# Nanobody substitutions at a site on a bacterial tautomerase-domain protein

The site on this bacterial 4-oxalocrotonate tautomerase domain-containing protein posed a problem of mixed chemistry. Aromatic and aliphatic side chains lay among acidic groups, histidines and both chain ends, mostly on loops and helices. A binder had to cover nonpolar surface without stripping water from polar groups and leaving them unpaired.

Target sequence: MPFIHIKSLPFEQPRDISEILQRITEDFSNVSGIDKQHITVTWDLLSAGHYAVAGEVSEFQPESAHPLLVEMLLPDFNSREAIGEYIKAVAESLSRHAQIPINNLFVNCHLARSGQVFDAGEMVHW

Starting nanobody (VHH): DVQLQASGGGSVQAGGSLRLSCVASQNISSFYFMGWYRQVPGSQRERVALIAARNTKYAGSVEGRFTISRDNAKNSIYLQMNNLKPEDSAVYYCRAYDGRYYWGQGTQVTVSS

This is the structural model for those sequences.
Amino acid sequence: MPFIHIKSLPFEQPRDISEILQRITEDFSNVSGIDKQHITVTWDLLSAGHYAVAGEVSEFQPESAHPLLVEMLLPDFNSREAIGEYIKAVAESLSRHAQIPINNLFVNCHLARSGQVFDAGEMVHW
Amino acid sequence: DVQLQASGGGSVQAGGSLRLSCVASQNISSFYFMGWYRQVPGSQRERVALIAARNTKYAGSVEGRFTISRDNAKNSIYLQMNNLKPEDSAVYYCRAYDGRYYWGQGTQVTVSS
């Protein structure tokens, strides 16, 4: 952890998703001071038409109306201020490298409690 | 393999101060979090303080009296312990996590009334 999960429709103009994931990892590491070995970023491409906003569907990822959906998971030892900085870092990095208007992103953060994570073969307590 | 060397324990009168040090054998910026734990015989280890990037957390019993800090250049974390009480007497352990847990050897802190 941190865990960053991105969902979007397919892009009509293709993006190099693998490169974008690498850039997000680097940008987030630089802003947070968290070593990149601890950062996980995933990107799910939804099937065309499998994303409705206000009842409207789209075949491709538009620049408006269908925000890219981002869910983050962080330990609950992070302060409110740090969480806010991390959310902004992800949004800005994703917008820049995926060429998506920053107004078309939705980023939410969930906190994991100590003792409610299993990682690398062990229960994690902080 | 990762080695954590804790030091700075000792005996002190109530109201006194001690500073614990923990030196890592590798670059501490690679750890996701580090911290100080303590154990009284017959009890489980309890978290005293934690540092992760720019976040710190403390046990309620030590907040305002103890300060955790980090020096990346020296691969070290510290615990400044002020206004010590007999209840603070314990073996103190440093800990690091990078996907695996690493524990330092304990250093004894004894606070007499």
């Amino acid at each position: 952890m941190p865990f960053i999960h991105i969902k979007s429709l397919p892009f009509e103009q293709p993006r190099d998703i693998s490169e974008i994931l690498q850039r997000i990892t680097e940008d987030f590491s630089n802003v947070s001071g968290i070593d990149k070995q601890h950062i996980t970023v995933t990107w799910d491409l939804l099937s065309a038409g499998h994303y409705a906003v206000a009842g409207e569907v789209s075949e491709f990822q538009p620049e408006s109306a269908h925000p890219l959906l981002v869910e983050m998971l962080l330990p609950d030892f992070n302060s409110r201020e740090a969480i806010g900085e991390y959310i902004k870092a992800v949004a800005e990095s994703l917008s820049r490298h995926a060429q998506i208007p920053i107004n078309n992103l939705f980023v939410n953060c969930h906190l994991a409690r100590s003792g409610q994570v299993f990682d690398a073969g062990e229960m994690v307590h902080w | 393999d990762v080695q954590l060397q804790a030091s700075g324990g000792g005996s002190v009168q109530a109201g006194g101060s001690l500073r614990l040090s923990c030196v890592a054998s590798q670059n501490i910026s690679s750890f996701y979090f580090m911290g100080w734990y303590r154990q009284v015989p017959g009890s489980q280890r309890e978290r005293v303080a934690l540092i992760a990037a720019r976040n710190t957390k403390y046990a309620g019993s030590v907040e305002g009296r103890f300060t955790i800090s980090r020096d990346n250049a020296k691969n070290s974390i510290y615990l400044q312990m002020n206004n010590l009480k007999p209840e603070d007497s314990a073996v103190y352990y440093c800990r690091a996590y990078d996907g695996r847990y690493y524990w330092g050897q304990g250093t004894q802190v004894t606070v007499s009334s």

All structures and outcomes came from computation, and none was measured experimentally. Residues are numbered sequentially along each chain, without an antibody numbering scheme. Each trial altered the best binder so far, called the parent.

## 1. Y97L/D98W

In the binder's CDR3, Tyr97 hydrogen-bonded to target Asp119 and lay against Val124, while binder Asp98 grazed target Gln37 and His38. Replacing them with leucine and tryptophan was computed to be unfavorable, and the parent stayed. Neither new side chain could be placed reliably, so the structure did not reveal which was responsible.

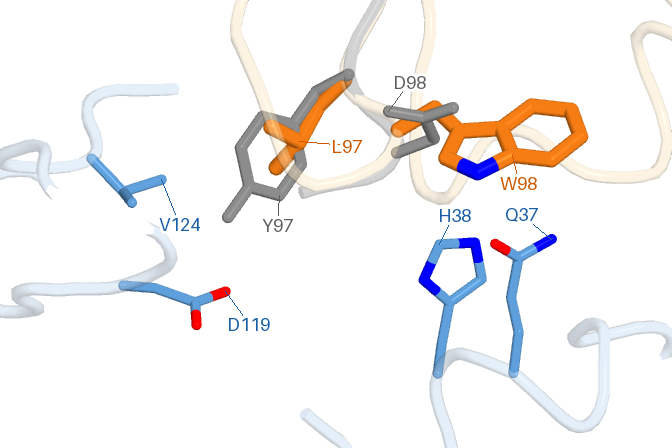
Y97L/D98W is shown with old side chains in gray, new ones in orange, and target Gln37, His38, Asp119 and Val124 in blue. Each close-up shows one of several predicted models, with close polar atoms joined by dashes; the text follows the consensus of the predictions, so the two can differ.

## 2. A53G

This substitution removed the methyl group of CDR2 Ala53, which lightly touched target Ser32, Ile34 and Tyr86. The variant ranked higher and became the parent.

Gly53 made little contact itself, but its neighbors changed partners. Binder Arg54 gained hydrogen bonds to the backbone of target Asn30 and Ser32, the latter from its own backbone, and lost a salt bridge to Glu85. Binder Asn55 traded a bond to target Asn78 for one to the Phe77 backbone, and binder Leu50 lost contact with target Trp126. Glycine's small size or flexibility probably let the loop settle against the target helix.

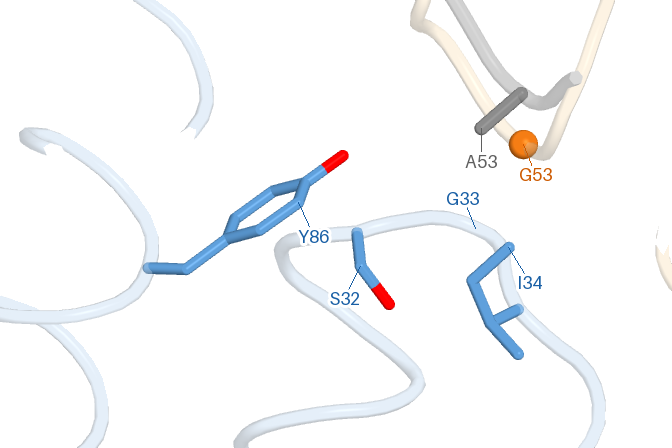
A53G is shown beside target Ser32, Gly33, Ile34 and Tyr86.

## 3. Y97R/Y101E

Two CDR3 tyrosines, both resting on target Val124, became charged residues. Tyr97 had hydrogen-bonded to target Asp119, and Tyr101 to the backbone of target Met123 and His125. The ranking was essentially unchanged, and the parent was retained.

Binder Arg97 kept the Val124 contact and formed a salt bridge with target Glu122, while binder Glu101 brought a like charge near that same glutamate. A gain and a penalty may have canceled, though neither substitution was tested alone.

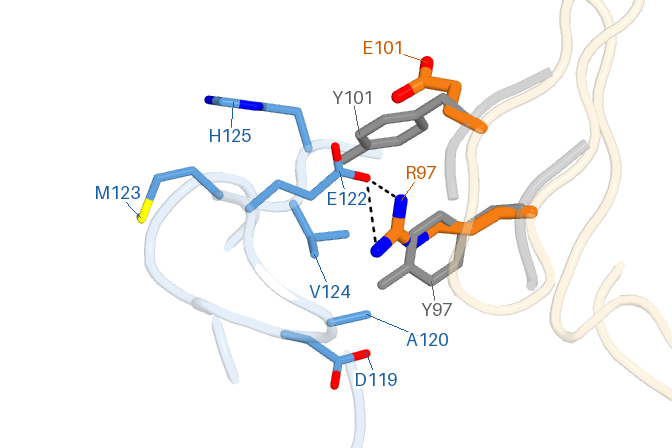
Y97R/Y101E is shown with target Asp119, Glu122, Met123, Val124 and His125.

## 4. Y32D

Aspartate replaced CDR1 Tyr32, which hydrogen-bonded to the backbone of target Met1 and nestled among Met1, Pro2, Ile34, His38, Pro75 and Phe77. The design ranked far lower and was dropped. The placement of the aspartate was uncertain, but a short, charged side chain was probably a poor substitute for a ring in this largely nonpolar pocket.

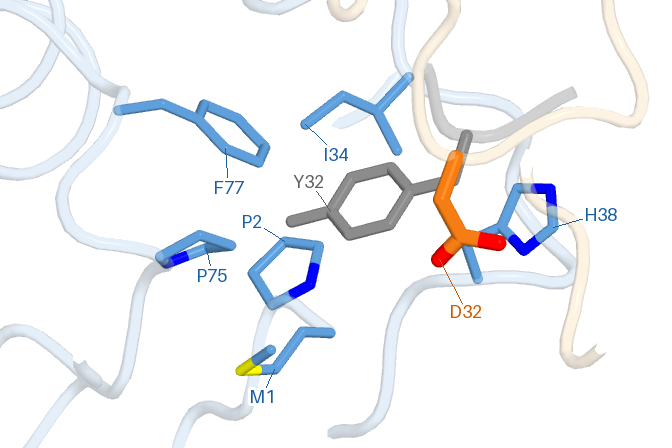
Y32D is shown among target Met1, Pro2, Ile34, His38, Pro75 and Phe77.

## 5. S30N/D98S

Binder Ser30 bonded to target His38 through its backbone, and binder Asp98 only brushed the same histidine. Changing them to asparagine and serine made no appreciable difference, so neither was kept.

Asn30 preserved the backbone bond and added a hydrogen bond to target Gln37, and binder Tyr101 gained contact with target His125. The extra bond may have done little more than replace one to water.

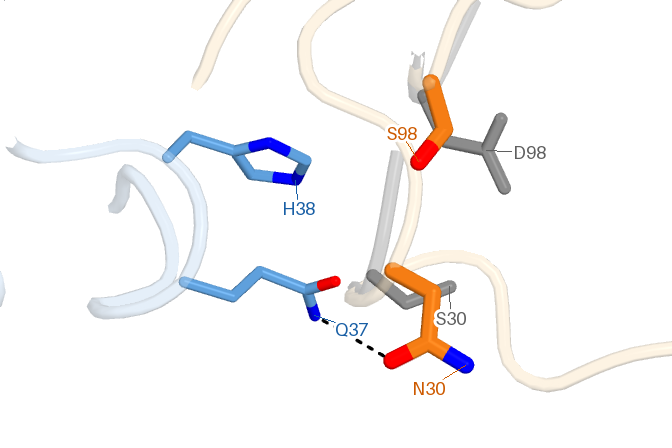
S30N/D98S is shown near target Gln37 and His38.

## 6. N55F

Phenylalanine replaced CDR2 Asn55, which hydrogen-bonded to target Ser79 and the Phe77 backbone and rested against Ala82. This was computed to be strongly unfavorable, leaving the parent in place.

The ring contacted target Phe77, Asn78, Ser79 and Ala82 but made neither hydrogen bond. The contacts alone did not explain so large a penalty, although the ring may have been too bulky for the loop to seat well.

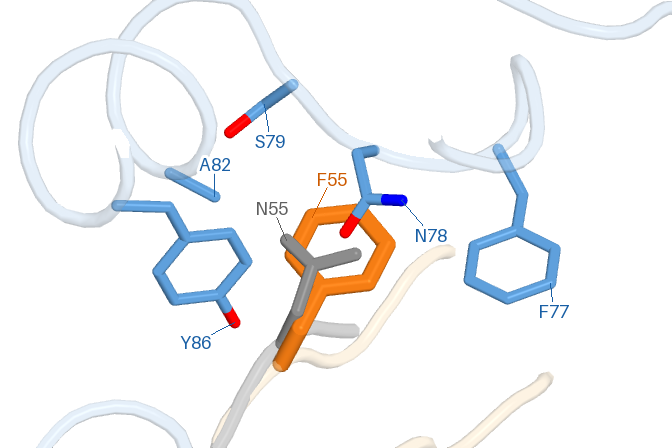
N55F is shown with target Phe77, Asn78, Ser79, Ala82 and Tyr86.

## 7. N55V

The same binder asparagine, with its bonds to target Phe77 and Ser79, was changed to valine. The substitution was computed to be favorable and was carried forward.

Val55 made only glancing contact with target Phe77, Asn78, Ala82 and Tyr86. Binder Arg54 gained contact with target Ser32, while binder Phe33 lost contact with target Phe77. Since valine also gave up the hydrogen bonds, size became the likelier explanation for the phenylalanine result. A compact nonpolar group probably fitted without the cost of dehydrating an amide.

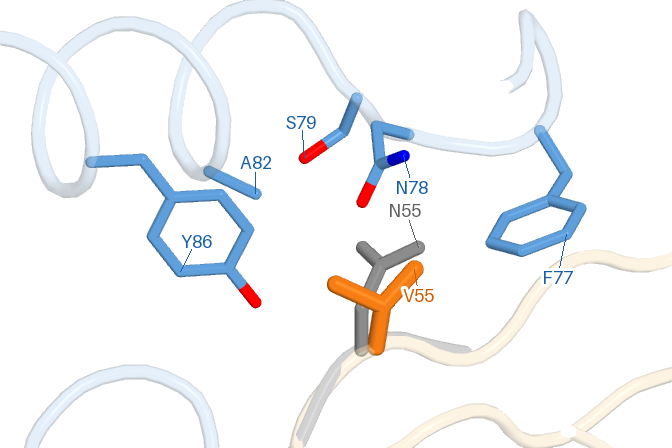
N55V is shown with target Phe77, Asn78, Ser79, Ala82 and Tyr86.

## 8. L50V

CDR2 Leu50, which in this parent spanned target Phe77 and Trp126, was shortened to valine. The variant ranked lower and was set aside. Val50 scarcely reached Phe77 and no longer met Trp126, suggesting that leucine's length was needed to engage both rings.

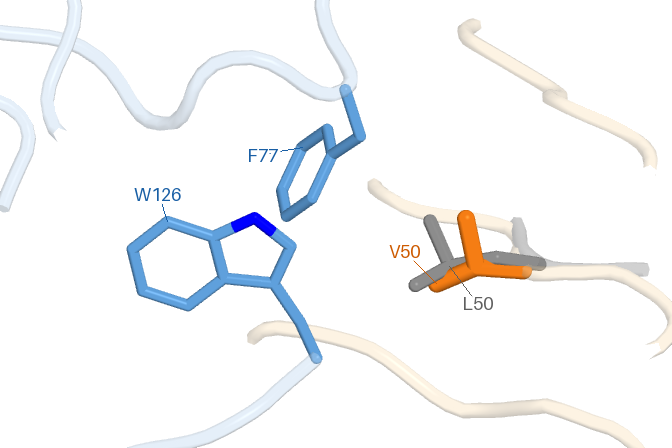
L50V is shown beside target Phe77 and Trp126.

## 9. S30I

Isoleucine replaced binder Ser30, whose contact was a backbone hydrogen bond to target His38. The effect was computed to be neutral, and serine stayed. Ile30 bonded to target Gln37 and His38, again through its backbone, which probably explained why the side chain mattered little.

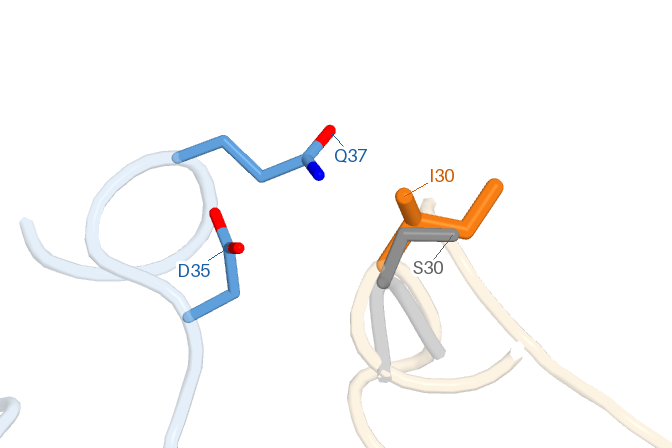
S30I is shown near target Asp35 and Gln37.

## 10. Y32E

Glutamate replaced binder Tyr32, which bonded to the target Met1 backbone and contacted Met1, Pro2, Ile34, His38 and Pro75. The result ranked far below the parent and was discarded.

Glu32 kept hydrogen bonds to target Met1 and His38 but packed only against His38, and binder Tyr101 lost its bond to target Met123. Reaching the Met1 backbone apparently could not compensate for losing the ring and introducing a charge.

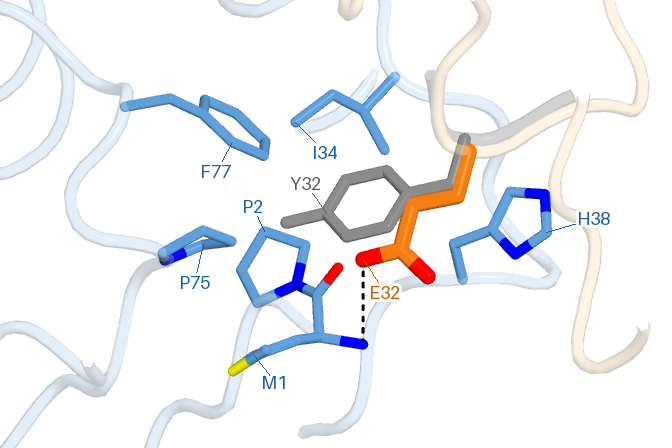
Y32E is shown among target Met1, Pro2, Ile34, His38, Pro75 and Phe77.

## 11. Y32L

Binder Tyr32, seated in the pocket at the target's amino terminus, next became leucine. This ranked lower, and tyrosine was retained.

Leu32 lay against target Ile34 and His38 but lost Met1, Pro2 and Pro75. The penalty was smaller than for either acid, plausibly because leucine preserved part of the nonpolar packing.

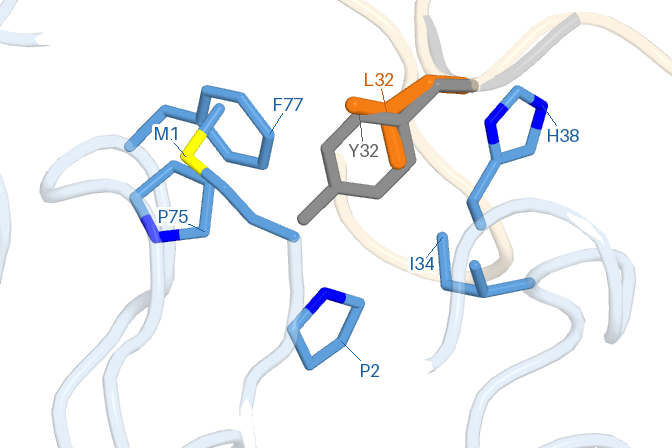
Y32L is shown among target Met1, Pro2, Ile34, His38, Pro75 and Phe77.

## 12. S30E/Y32I

Glutamate replaced binder Ser30, a backbone partner of target His38, while isoleucine replaced the pocket-filling binder Tyr32. The pair was computed to be strongly unfavorable and was not adopted.

Glu30 kept the backbone bond, whereas Ile32 contacted only His38. The emptied pocket was the likelier cause, perhaps because isoleucine branches closer to the backbone than leucine, but a cost from the glutamate could not be excluded.

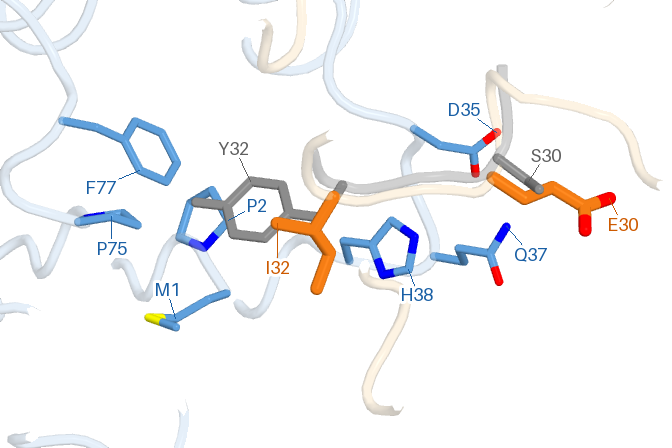
S30E/Y32I is shown with target Met1, Pro2, Asp35, Gln37, His38, Pro75 and Phe77.

## 13. Y32R/K57W

Arginine replaced binder Tyr32 in the pocket around target Met1, and tryptophan replaced CDR2 Lys57, which leaned on target Phe77. Together they ranked far lower, and the parent stood.

Arg32 formed a salt bridge with target Asp119 but retained only His38 among its pocket contacts. Trp57 still met Phe77, and binder Val55 gained contact with target Asn78 and Tyr86. Lost pocket packing probably outweighed these gains, although the tryptophan's effect was not isolated.

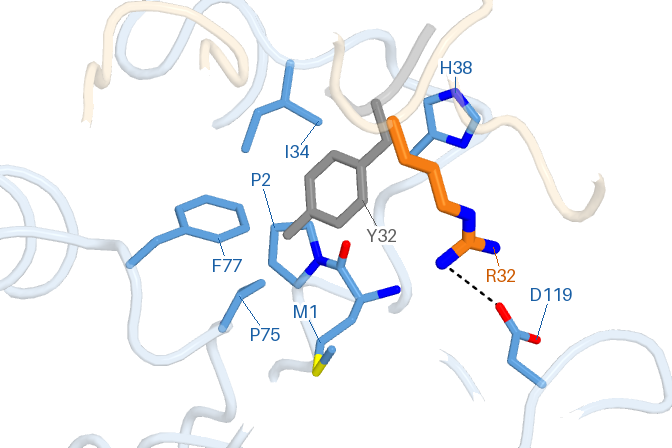
Y32R is shown with target Met1, Pro2, Ile34, His38, Pro75, Phe77 and Asp119.

## 14. Y97D

Binder Tyr97, which bonded to target Asp119 and covered Val124, was changed to aspartate. The substitution was computed to be unfavorable and was dropped.

Asp97 only skimmed Val124, although binder Phe33 and Tyr101 gained contacts with target Phe77 and His125, respectively. Reduced coverage of Val124 was a likely cost, as was adding an acid near an already acidic target loop.

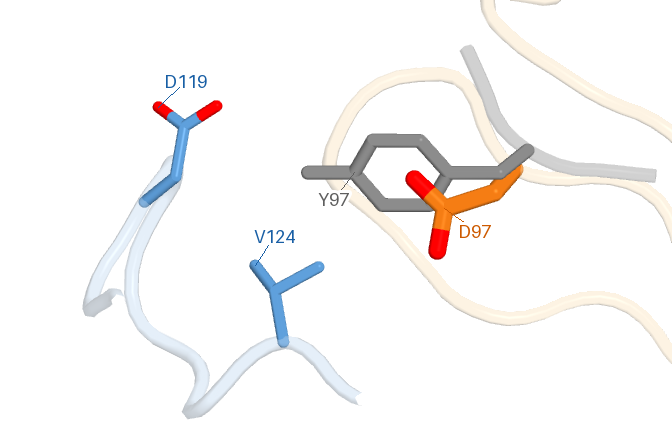
Y97D is shown beside target Asp119 and Val124.

## 15. R54V/Y101S

Valine replaced binder Arg54, which bonded to the backbone of target Asn30, Val31 and Ser32 and lay against Ser32. Serine replaced binder Tyr101, which bonded to the backbone of target Met123 and His125 and touched Val124. The combination ranked higher and became the parent.

Val54 kept the Ser32 packing and backbone-to-backbone bond, and both it and binder Val55 now rested on target Tyr86. Binder Phe33 regained target Phe77. Ser101 had no persistent contact, and binder Tyr97 lost its bond to target Asp119. Nonpolar packing around Tyr86 plausibly outweighed the lost hydrogen bonds, but neither substitution could be credited alone.

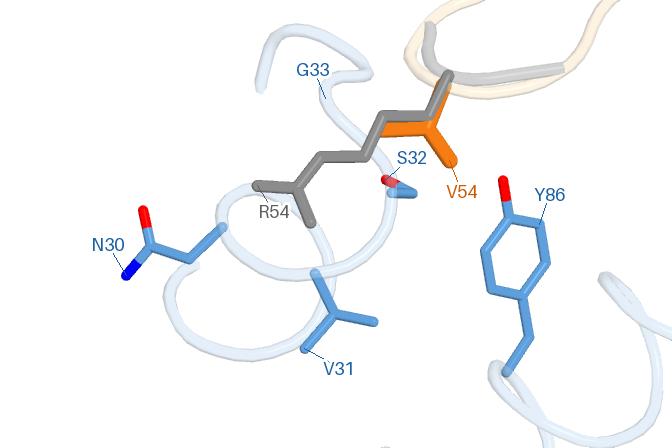
R54V is shown with target Asn30, Val31, Ser32, Gly33 and Tyr86.

## 16. V55N

Binder Val55, now against target Phe77 and Tyr86, was returned to asparagine. The reversion ranked lower, so valine stayed.

Asn55 hydrogen-bonded to target Phe77 and Ser79 and contacted Asn78 and Ala82, but lost the packing on Tyr86. Valine had thus outranked asparagine in two backgrounds, supporting a preference for a small nonpolar side chain.

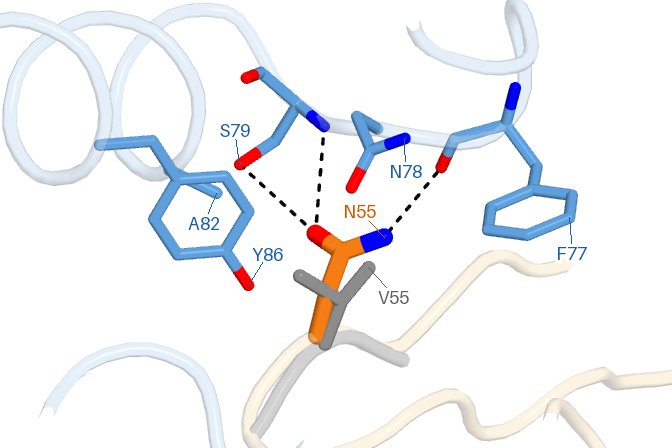
V55N is shown with target Phe77, Asn78, Ser79, Ala82 and Tyr86.

## 17. S30G/G53P

Binder Ser30, backbone-bonded to target His38, became glycine, and binder Gly53, which grazed target Ser32, Gly33 and Ile34, became proline. The change was computed to be strongly unfavorable and was rejected.

Gly30 kept its bond, and Pro53 pressed against target Gly33 and Ile34. However, binder Val54 lost both its backbone bond and its packing with target Ser32, and binder Ala52 lost target Phe77. Proline probably distorted CDR2, though added flexibility at position 30 may have contributed.

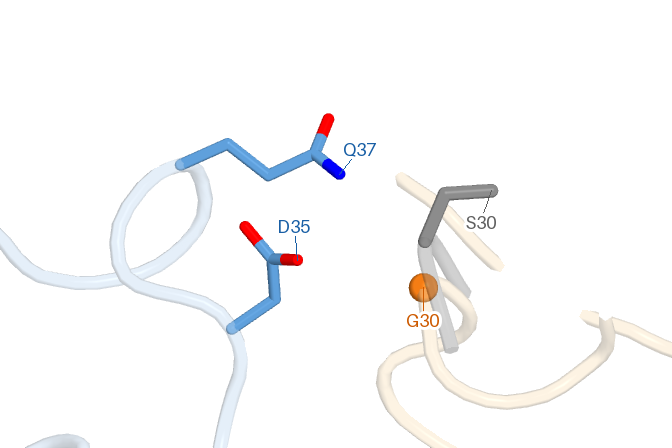
S30G is shown near target Asp35 and Gln37.

## 18. F31I/Y32I

Isoleucine replaced both binder Phe31, which had only marginal contact with target His38, and binder Tyr32, which filled the pocket and bonded to target Met1. The design ranked far lower, and the parent was kept.

Ile31 remained marginal, Ile32 again reached only His38, and binder Phe33 lost target Phe77. The resemblance to trial 12 pointed to the loss of tyrosine, although Y32I was never tested alone.

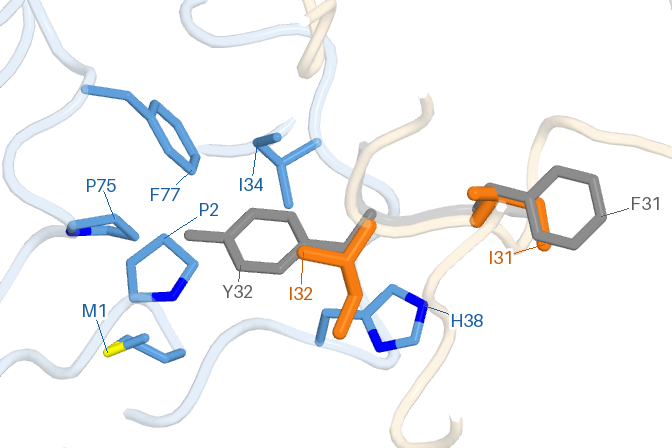
F31I/Y32I is shown with target Met1, Pro2, Ile34, His38, Pro75 and Phe77.

## The best design and what the predictions favored

The best design came from trial 15 and carried A53G/R54V/N55V/Y101S. It ranked far higher than the starting nanobody, and its interface was predicted with confidence.

Final sequence: DVQLQASGGGSVQAGGSLRLSCVASQNISSFYFMGWYRQVPGSQRERVALIAGVVTKYAGSVEGRFTISRDNAKNSIYLQMNNLKPEDSAVYYCRAYDGRSYWGQGTQVTVSS

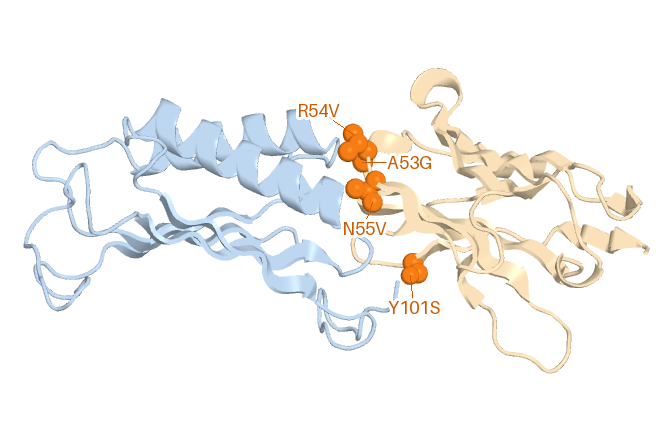
The final complex is shown with the target in pale blue, the binder in pale orange, and side chains that differ from the start as orange spheres.

The predictions most clearly favored tyrosine at binder position 32, with its ring among target Met1, Pro2, Ile34, His38 and Pro75 and a hydrogen bond to the Met1 backbone. Leucine ranked lower, and every design with a charged residue or isoleucine there ranked far lower.

Target Phe77 and Trp126 formed a second patch, covered by binder Phe33, Arg47, Leu50, Ala52 and Lys57, while binder Arg95 bonded to the backbone of target His125. Of these binder positions, only 50 was varied alone, and leucine's reach was preferred to valine's. In CDR3, the results favored a side chain at 97 long enough to cover target Val124. Binder position 30 tolerated serine, asparagine or isoleucine, and tyrosine at 101 was dispensable in the combinations tried.

In CDR2, the predictions favored glycine at 53, an intact backbone bond from 54 to target Ser32, and compact nonpolar side chains against target Tyr86. Valine was supported directly at 55, and at 54 only together with Y101S. They disfavored phenylalanine at 55, aspartate at 97, probably proline at 53, and hydrogen bonds or salt bridges gained at the expense of well-fitted nonpolar contact.